The target is a 4Fe-4S ferredoxin-type domain-containing protein.

Target sequence: MEHIVKPWHGIPREEIDWHPEVDEELCIGCGLCVTGCGRMVYRFDYEKKNPVVFAPLNCMVACVTCFNTCPQHAISFPSVSTIHKWIKKHKLIQKTREELDSNREKFELPK

Starting binder sequence: GDEERYVRYNFAMNLIERMALAGEISLDEAKRRLADAAQRFLRPGSEYEEIYLVQLIDFVQFLEQ

This is the structural model for those sequences.
């Protein structure tokens, strides 16, 4: 089943430059990033024994888990500060508050 | 610092999402645990708390499909 790439807060996901990059010189081919990603961003090249960033647009914006878990520190992301720029530019806090208020049942904590 | 706090939050978020995808916890429990992680690790009023709020929409939307 293929994942459908949805807009990120009304912005086409392809306009948001947030995905991992792998330094093949540092990578040891352990596969931790591939199996650890719930968004299926990676696939594994069994011939070269390294990860491939196969579906970069599946990456959750601002997620840095694979960067922090990589034993060789072979994975990089843009600075999180770039996300703050996008948040301000598109007034995403205001839009988020409006969405939360309009969809209370969906987002509120159970009692 | 705040970046280190975000890393801890982000790791928790990833684990919670994977548990929900595996059917180990419900979506409601995932939302509760995510809010807990944000409160526990992120500084109130910080720019990283803003990222949590924006991510919450994506998180719930993804787990509902």
């Amino acid at each position: 089943m293929e994942h459908i790439v949805k807009p990120w807060h009304g912005i086409p996901r392809e306009e948001i430059d947030w995905h991992p990059e792998v330094d093949e010189e540092l990578c040891i081919g352990c596969g931790l990033c591939v199996t650890g990603c719930g968004r299926m961003v990676y696939r594994f090249d069994y011939e070269k024994k390294n990860p491939v960033v196969f579906a970069p647009l599946n990456c959750m914006v601002a997620c840095v888990t694979c960067f922090n878990t990589c034993p060789q520190h072979a994975i990089s992301f843009p600075s999180v500060s770039t996300i703050h720029k996008w948040i301000k530019k598109h007034k995403l806090i205001q839009k988020t508050r409006e969405e939360l208020d309009s969809n209370r049942e969906k987002f509120e904590l159970p009692k | 610092g705040d970046e280190e706090r975000y890393v801890r939050y982000n790791f928790a978020m990833n684990l919670i999402e994977r548990m929900a995808l595996a059917g180990e916890i419900s979506l409601d429990e995932a939302k509760r645990r995510l809010a807990d992680a944000a409160q526990r690790f992120l500084r109130p009023g910080s720019e990283y708390e803003e990222i949590y709020l924006v991510q919450l929409i994506d998180f719930v939307q993804f787990l509902e499909q």

All structures and outcomes here are computed, so each verdict reflects a prediction about the interface and not a laboratory measurement.

## Candidate 1: A35F, E47D, D58E

With A35F, E47D and D58E, predicted affinity decreases relative to the starting design, which remains the current lead. Binder F35 touches target L109 as alanine did, and D47 trades packing on target H84 for a backbone hydrogen bond. The longer E58 keeps the salt bridge to target R39 and reaches W8, but both it and binder Q55 lose target M60. That loss may matter, though the mutations are not tested separately.

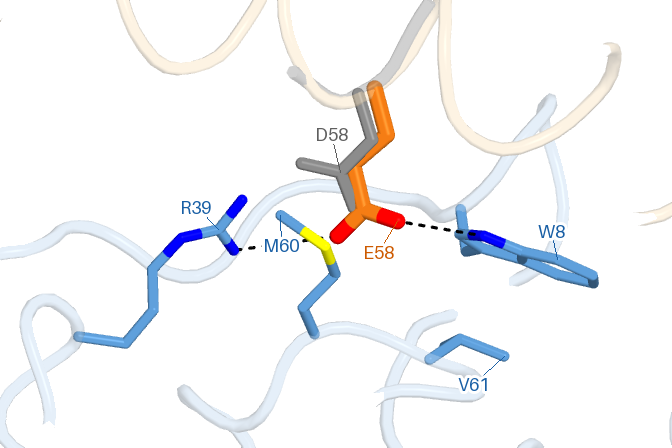
D58E beside target W8, R39 and M60, with the old side chain in gray, the new one in orange and target residues in blue. These views use one predicted model apiece and draw its polar contacts as dashes; the text goes by what most predictions agree on, which may be fewer bonds.

## Candidate 2: I57L

I57L, in binder helix 3, ranks lower and is dropped. Leucine retains target H9, T96, E99 and F107 but misses L100, and binder D58 slips off target M60. Since the two side chains are equally large and hydrophobic, isoleucine's branching probably fits this site better.

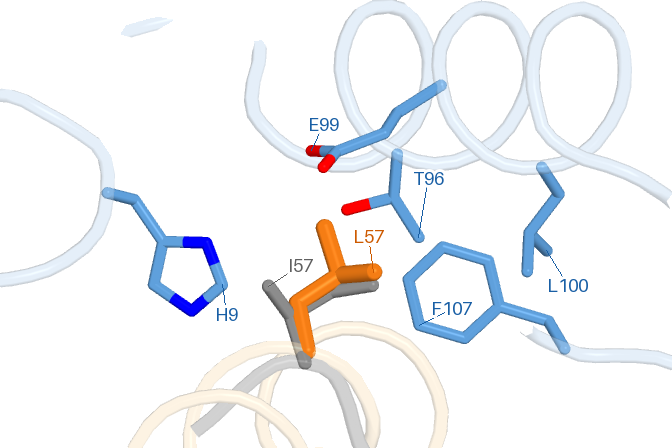
I57L among target H9, T96, E99, L100 and F107.

## Candidate 3: Y6F, R32I, E47P

Together, Y6F, R32I and E47P are predicted to weaken binding, so the lead stands. Without its hydroxyl, binder residue 6 loses the hydrogen bond to the backbone of target A62 and shifts to V64. Binder I32 still meets target P110, while P47 exchanges packing on target H84 for a backbone hydrogen bond. Either the missing hydroxyl or a proline in helix 3 could be responsible.

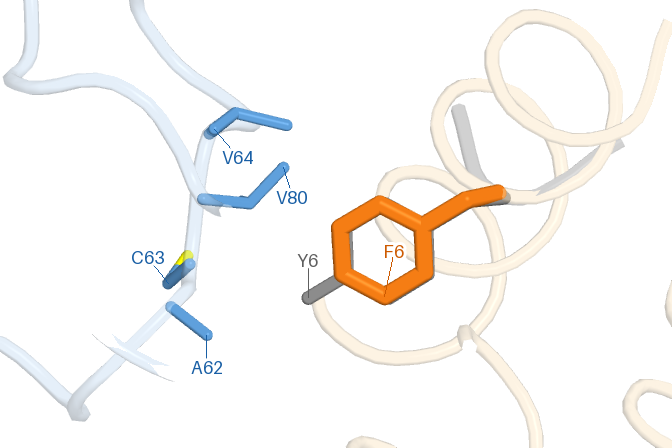
Y6F near target A62 and V64.

## Candidate 4: K31W

K31W ranks far lower and is discarded. The lysine, in binder helix 2, donates a hydrogen bond to the backbone of target K106. A bulky, rigid indole may not fit where that flexible chain reaches, but the mutant complex is too uncertain to show what happens.

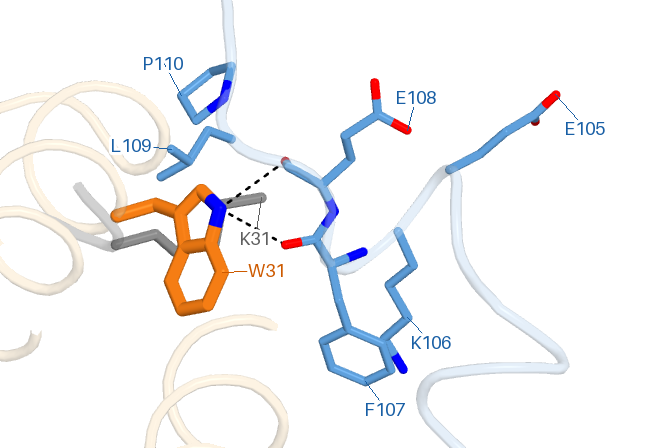
K31W alongside target K106, F107 and L109.

## Candidate 5: E17S, E47Q

The candidate carrying E17S and E47Q is expected to be a weaker binder and is not kept. Serine in helix 1 gives up the salt bridge and packing with target R39, hydrogen bonding to the G38 backbone instead. Binder N10 also loses contacts with target V64 and T65. Binder Q47 adds a hydrogen bond to target H84, so the lost charge pair is the likelier cost.

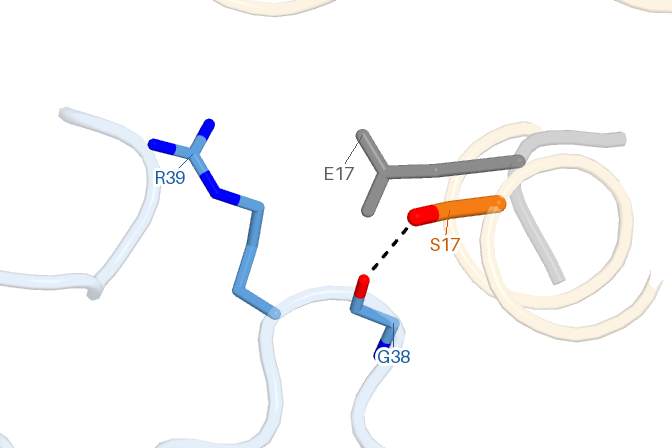
E17S next to target G38 and R39.

## Candidate 6: L56Y

L56Y increases predicted affinity and becomes the current lead. The helix 3 leucine only grazes target L100 and F107, whereas tyrosine rests against both and hydrogen bonds to the F107 backbone. A longer aromatic side chain with a polar tip appears to suit this hydrophobic patch with an available backbone group. Binder N14 also gains a hydrogen bond to the backbone of target G36.

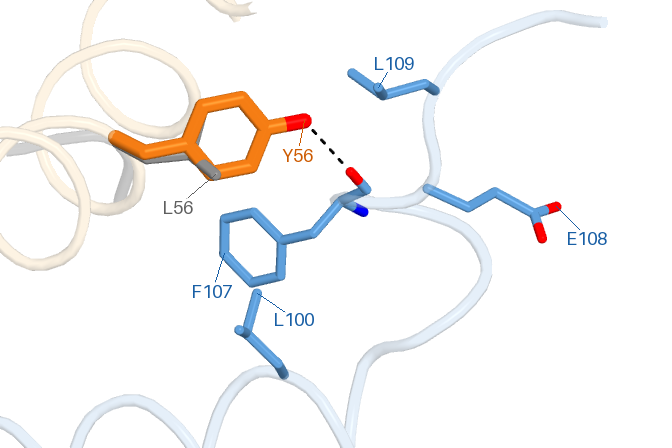
L56Y beside target L100 and F107.

## Candidate 7: E64Q

E64Q leaves predicted affinity about the same, and the lead keeps its glutamate. Near the binder's C-terminus, glutamine still lies against target K106 but cannot form the salt bridge. That charge pair seems to contribute little.

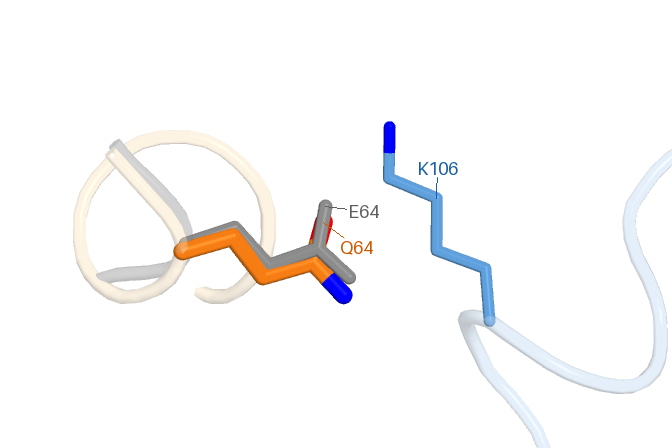
E64Q next to target K106.

## Candidate 8: Q55F

Q55F is predicted to weaken binding sharply and is rejected. The helix 3 glutamine contacts target M60 and hydrogen bonds to the V61 backbone. Phenylalanine does neither, settling on target A62 and I83, while binder M13, N14 and E17 lose contacts in helix 1. New hydrophobic packing apparently cannot replace a polar link to this target loop.

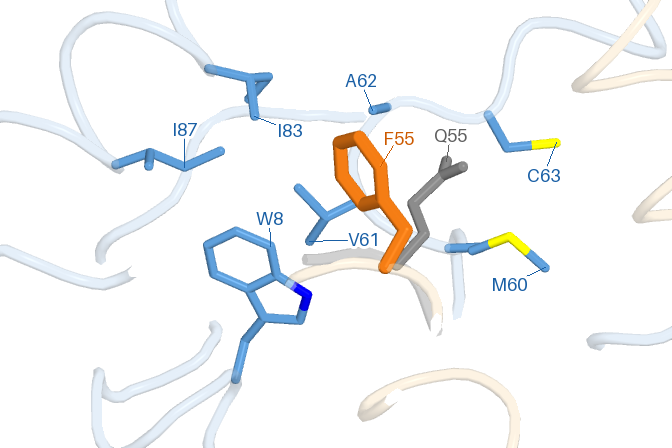
Q55F among target M60, V61, A62 and I83.

## Candidate 9: L21F, D58I

Pairing L21F with D58I lowers predicted affinity, leaving the lead unchanged. Binder L21 sits on target G38, but phenylalanine finds no stable partner. Binder I58 turns to target W8 and H9, giving up M60 and the R39 salt bridge. Either mutation could account for the decline; as with D58E, reaching W8 comes with losing M60.

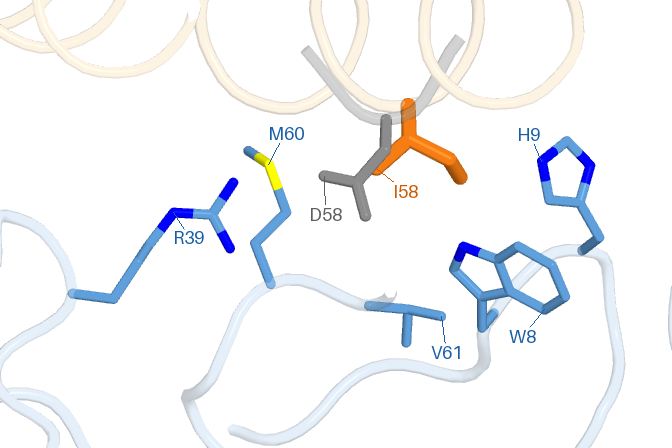
D58I near target W8, H9, R39 and M60.

## Candidate 10: Y6F, E17I, A35Y

Y6F, E17I and A35Y give a design that ranks far lower and is set aside. Binder F6 touches target A62 without the hydrogen bond, I17 leaves target R39 for G38, and Y35 gains no partner beyond target L109. Binder N10 also loses hydrogen bonds to target V64 and T65. The combined loss of polar contacts along helix 1 is a plausible cause.

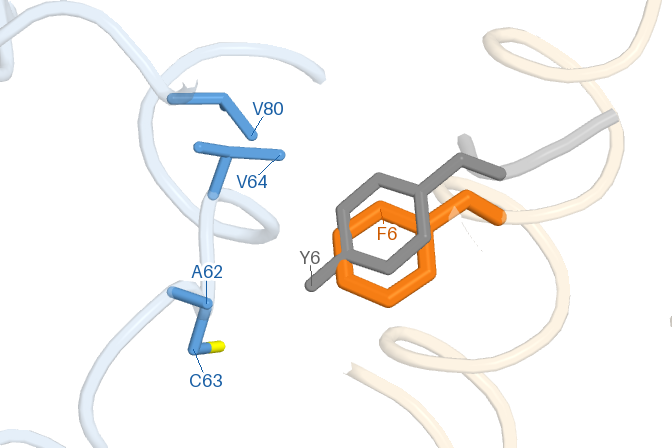
Y6F beside target A62 and V64.

## Candidate 11: E47P, F62L

Predicted affinity falls steeply with E47P and F62L, and neither is carried forward. In the current lead, binder E47 both packs and hydrogen bonds with target H84; proline keeps only the packing. Binder L62 still meets target R39, but has no aromatic face to offer its positive charge. Binder Q55 and Y56 lose target M60 and L100, respectively, hinting at a wider disturbance of helix 3.

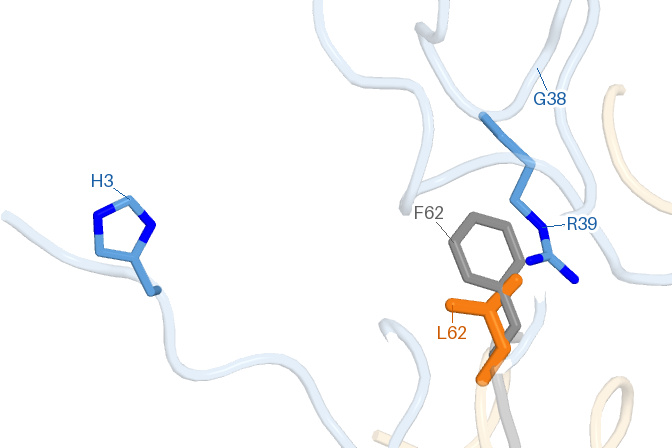
F62L near target G38 and R39.

## Candidate 12: Y56M, F59M, Q61H

A design with Y56M, F59M and Q61H is expected to bind more weakly, so the lead is retained. Binder M56 holds none of tyrosine's contacts with target L100 and F107. Binder M59 preserves packing on target M60, and H61 preserves the hydrogen bond to target E99. Losing the tyrosine is the likeliest explanation, given its benefit when introduced alone.

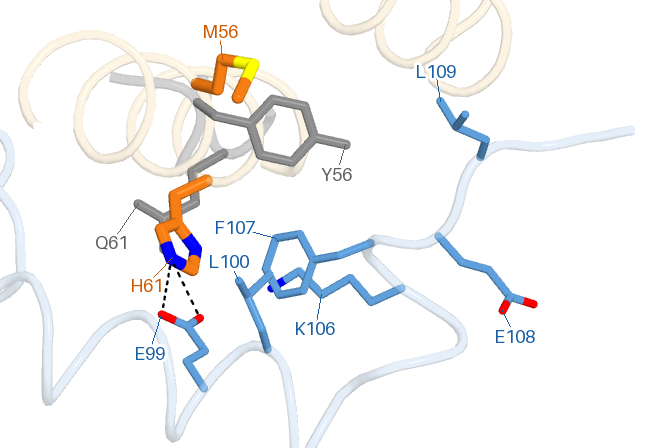
Y56M and Q61H near target E99, L100 and F107.

## Candidate 13: L21M

L21M ranks lower than the current lead and is dropped. Like phenylalanine before it, methionine fails to stay on target G38, and binder N14 loses its hydrogen bond to the target G36 backbone. Leucine's compact, branched shape may sit better on a surface with no side chain to grip.

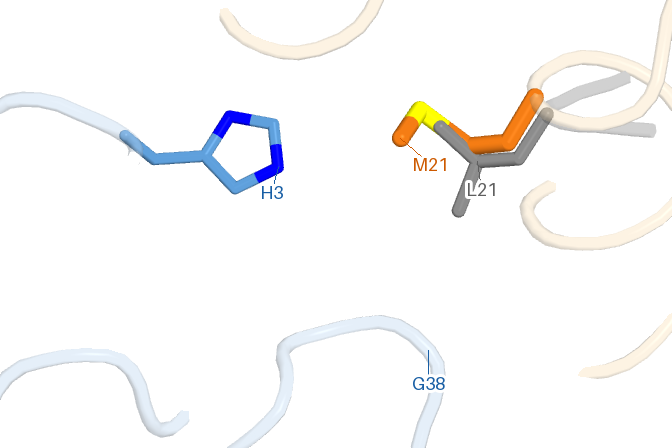
L21M near target H3 and G38.

## Candidate 14: M13R

M13R is predicted to strengthen binding and takes over as the lead. In helix 1, arginine keeps methionine's contact with target M60, loses C63 and brings a positive charge close to target R39, so local contacts do not explain the gain. Farther away, binder E50 acquires a hydrogen bond to target H84 and a salt bridge to K88, which may contribute.

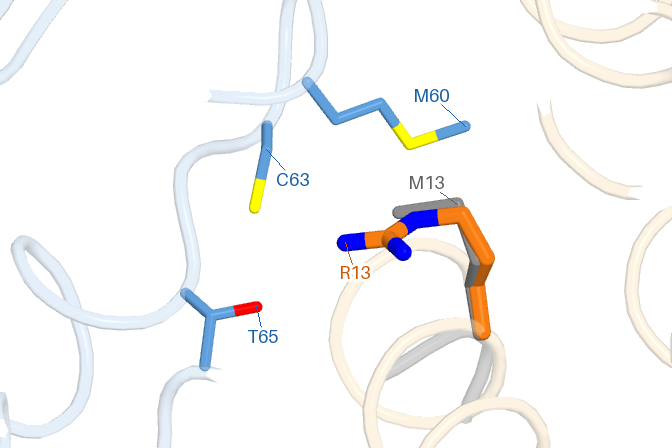
M13R beside target M60, C63 and T65.

## Candidate 15: V7G, F11I

With V7G and F11I, the design ranks higher, and both mutations enter the lead. Glycine largely gives up valine's contact with target N68. One helical turn away, binder I11 packs against target N68 and T69, whereas phenylalanine in the previous lead only brushes T69. Smaller side chains may let helix 1 settle better against this target helix, but neither mutation can be credited alone.

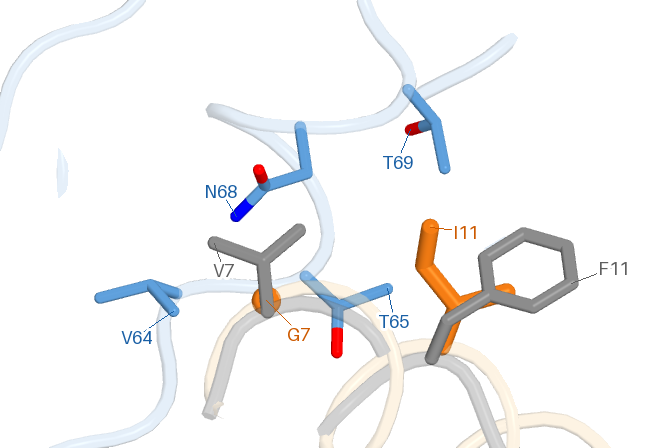
V7G and F11I facing target V64, T65, N68 and T69.

## Candidate 16: N10S, V54L, Q61D

Combining N10S, V54L and Q61D raises predicted affinity, and this candidate becomes the current lead. The small binder S10 keeps asparagine's hydrogen bonds and adds others to the backbone and side chain of target T65. Binder L54 retains target W8, H9 and L92 while extending to I87. Binder D61 exchanges a hydrogen bond to target E99 for a salt bridge to K106, despite the nearby negative charge of E99. Any of these could supply the gain.

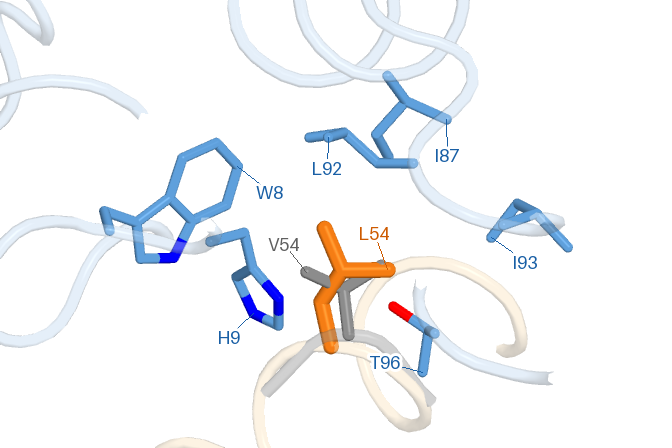
V54L among target W8, H9, I87 and L92.

## Candidate 17: D61R

Reversing the charge with D61R makes little difference to predicted affinity, so aspartate stays. Arginine forms a salt bridge with target E99 in place of aspartate's with target K106. With oppositely charged target residues nearby, this helix 3 position seems able to use either charge.

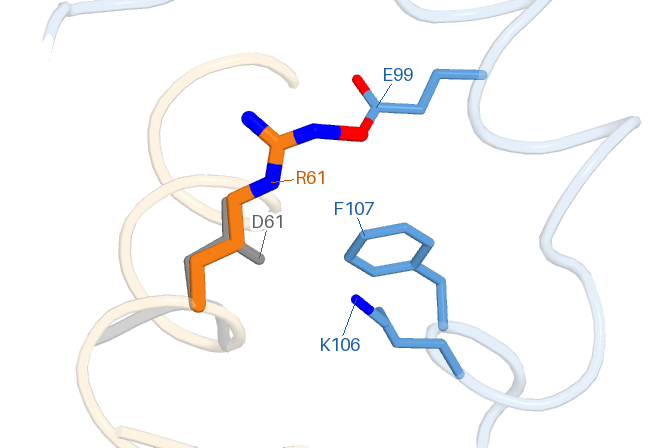
D61R near target E99 and K106.

## Candidate 18: S10H, I57H, F62E

S10H, I57H and F62E yield what is expected to be a much weaker binder, and the lead holds. The bulkier binder H10 loses most of serine's hydrogen bonds to target V64 and T65, bonding to the A62 backbone instead. Binder H57 hydrogen bonds to target E99 but, like leucine there, misses L100. Binder E62 replaces aromatic packing on target R39 with a salt bridge. The new polar contacts apparently do not compensate, though the individual costs are unresolved.

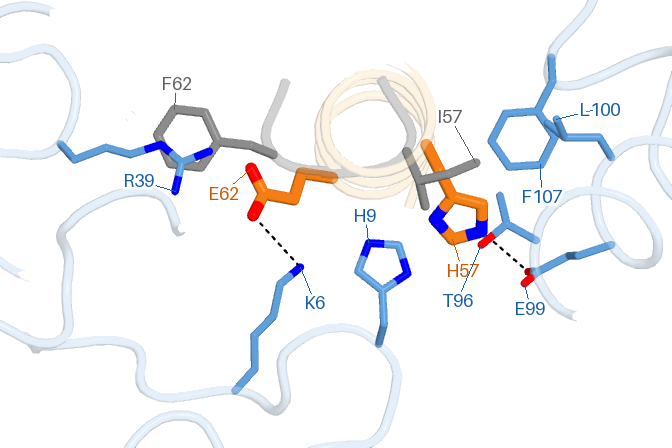
I57H and F62E near target H9, R39, E99, L100 and F107.

## The final design

Candidate 16 is the best design overall and ranks far higher than the start, with a confidently predicted interface. It carries V7G, N10S, F11I, M13R, V54L, L56Y and Q61D.

Final binder sequence: GDEERYGRYSIARNLIERMALAGEISLDEAKRRLADAAQRFLRPGSEYEEIYLLQYIDFVDFLEQ

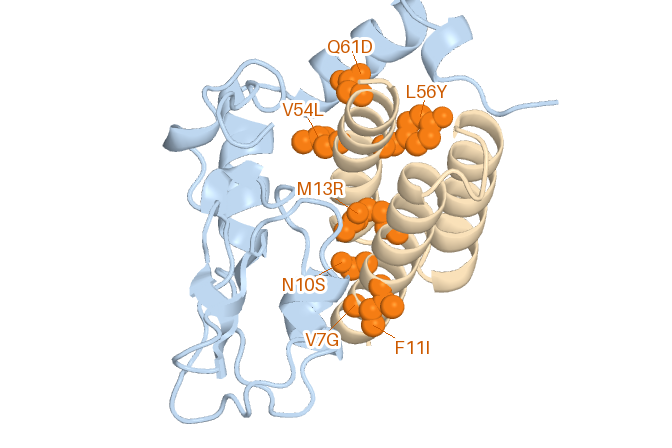
The final complex, with the target in pale blue, the binder in pale orange and side chains that differ from the start as orange spheres.

## What the predictions favor

On binder helix 3, the predictions favor well-fitted hydrophobic side chains around a polar anchor. Y56 reaches target F107 and its backbone, I57 spans target H9, T96, L100 and F107, and L54 sits among target W8, H9, I87 and L92. Binder Q55 supplies the hydrogen bond to the target V61 backbone. Single mutations support the choices at 55, 56 and 57, while L54 arrives only in combination.

On helix 1, they favor Y6 and a small, polar residue at 10 for hydrogen bonds to target A62, V64 and T65, with G7 and I11 facing target N68. Evidence for these comes from grouped mutations. Binder L21 on target G38 and R13 beside target M60 each have single-mutation support, although the reason for arginine's benefit is unclear. On helix 2, K31 is worth keeping for its link to the target K106 backbone.

Target R39 appears best served by the acidic binder residues E17 and D58 and the aromatic F62. Every candidate altering one of them ranks lower, though always with other mutations present. Charge looks more flexible at binder positions 61 and 64.

The predictions argue most clearly against tryptophan at binder position 31 and phenylalanine at 55, and also against leucine at 57 and methionine at 21. More tentatively, they discourage proline at 47, histidine at 10 or 57, and removing the hydroxyl of Y6.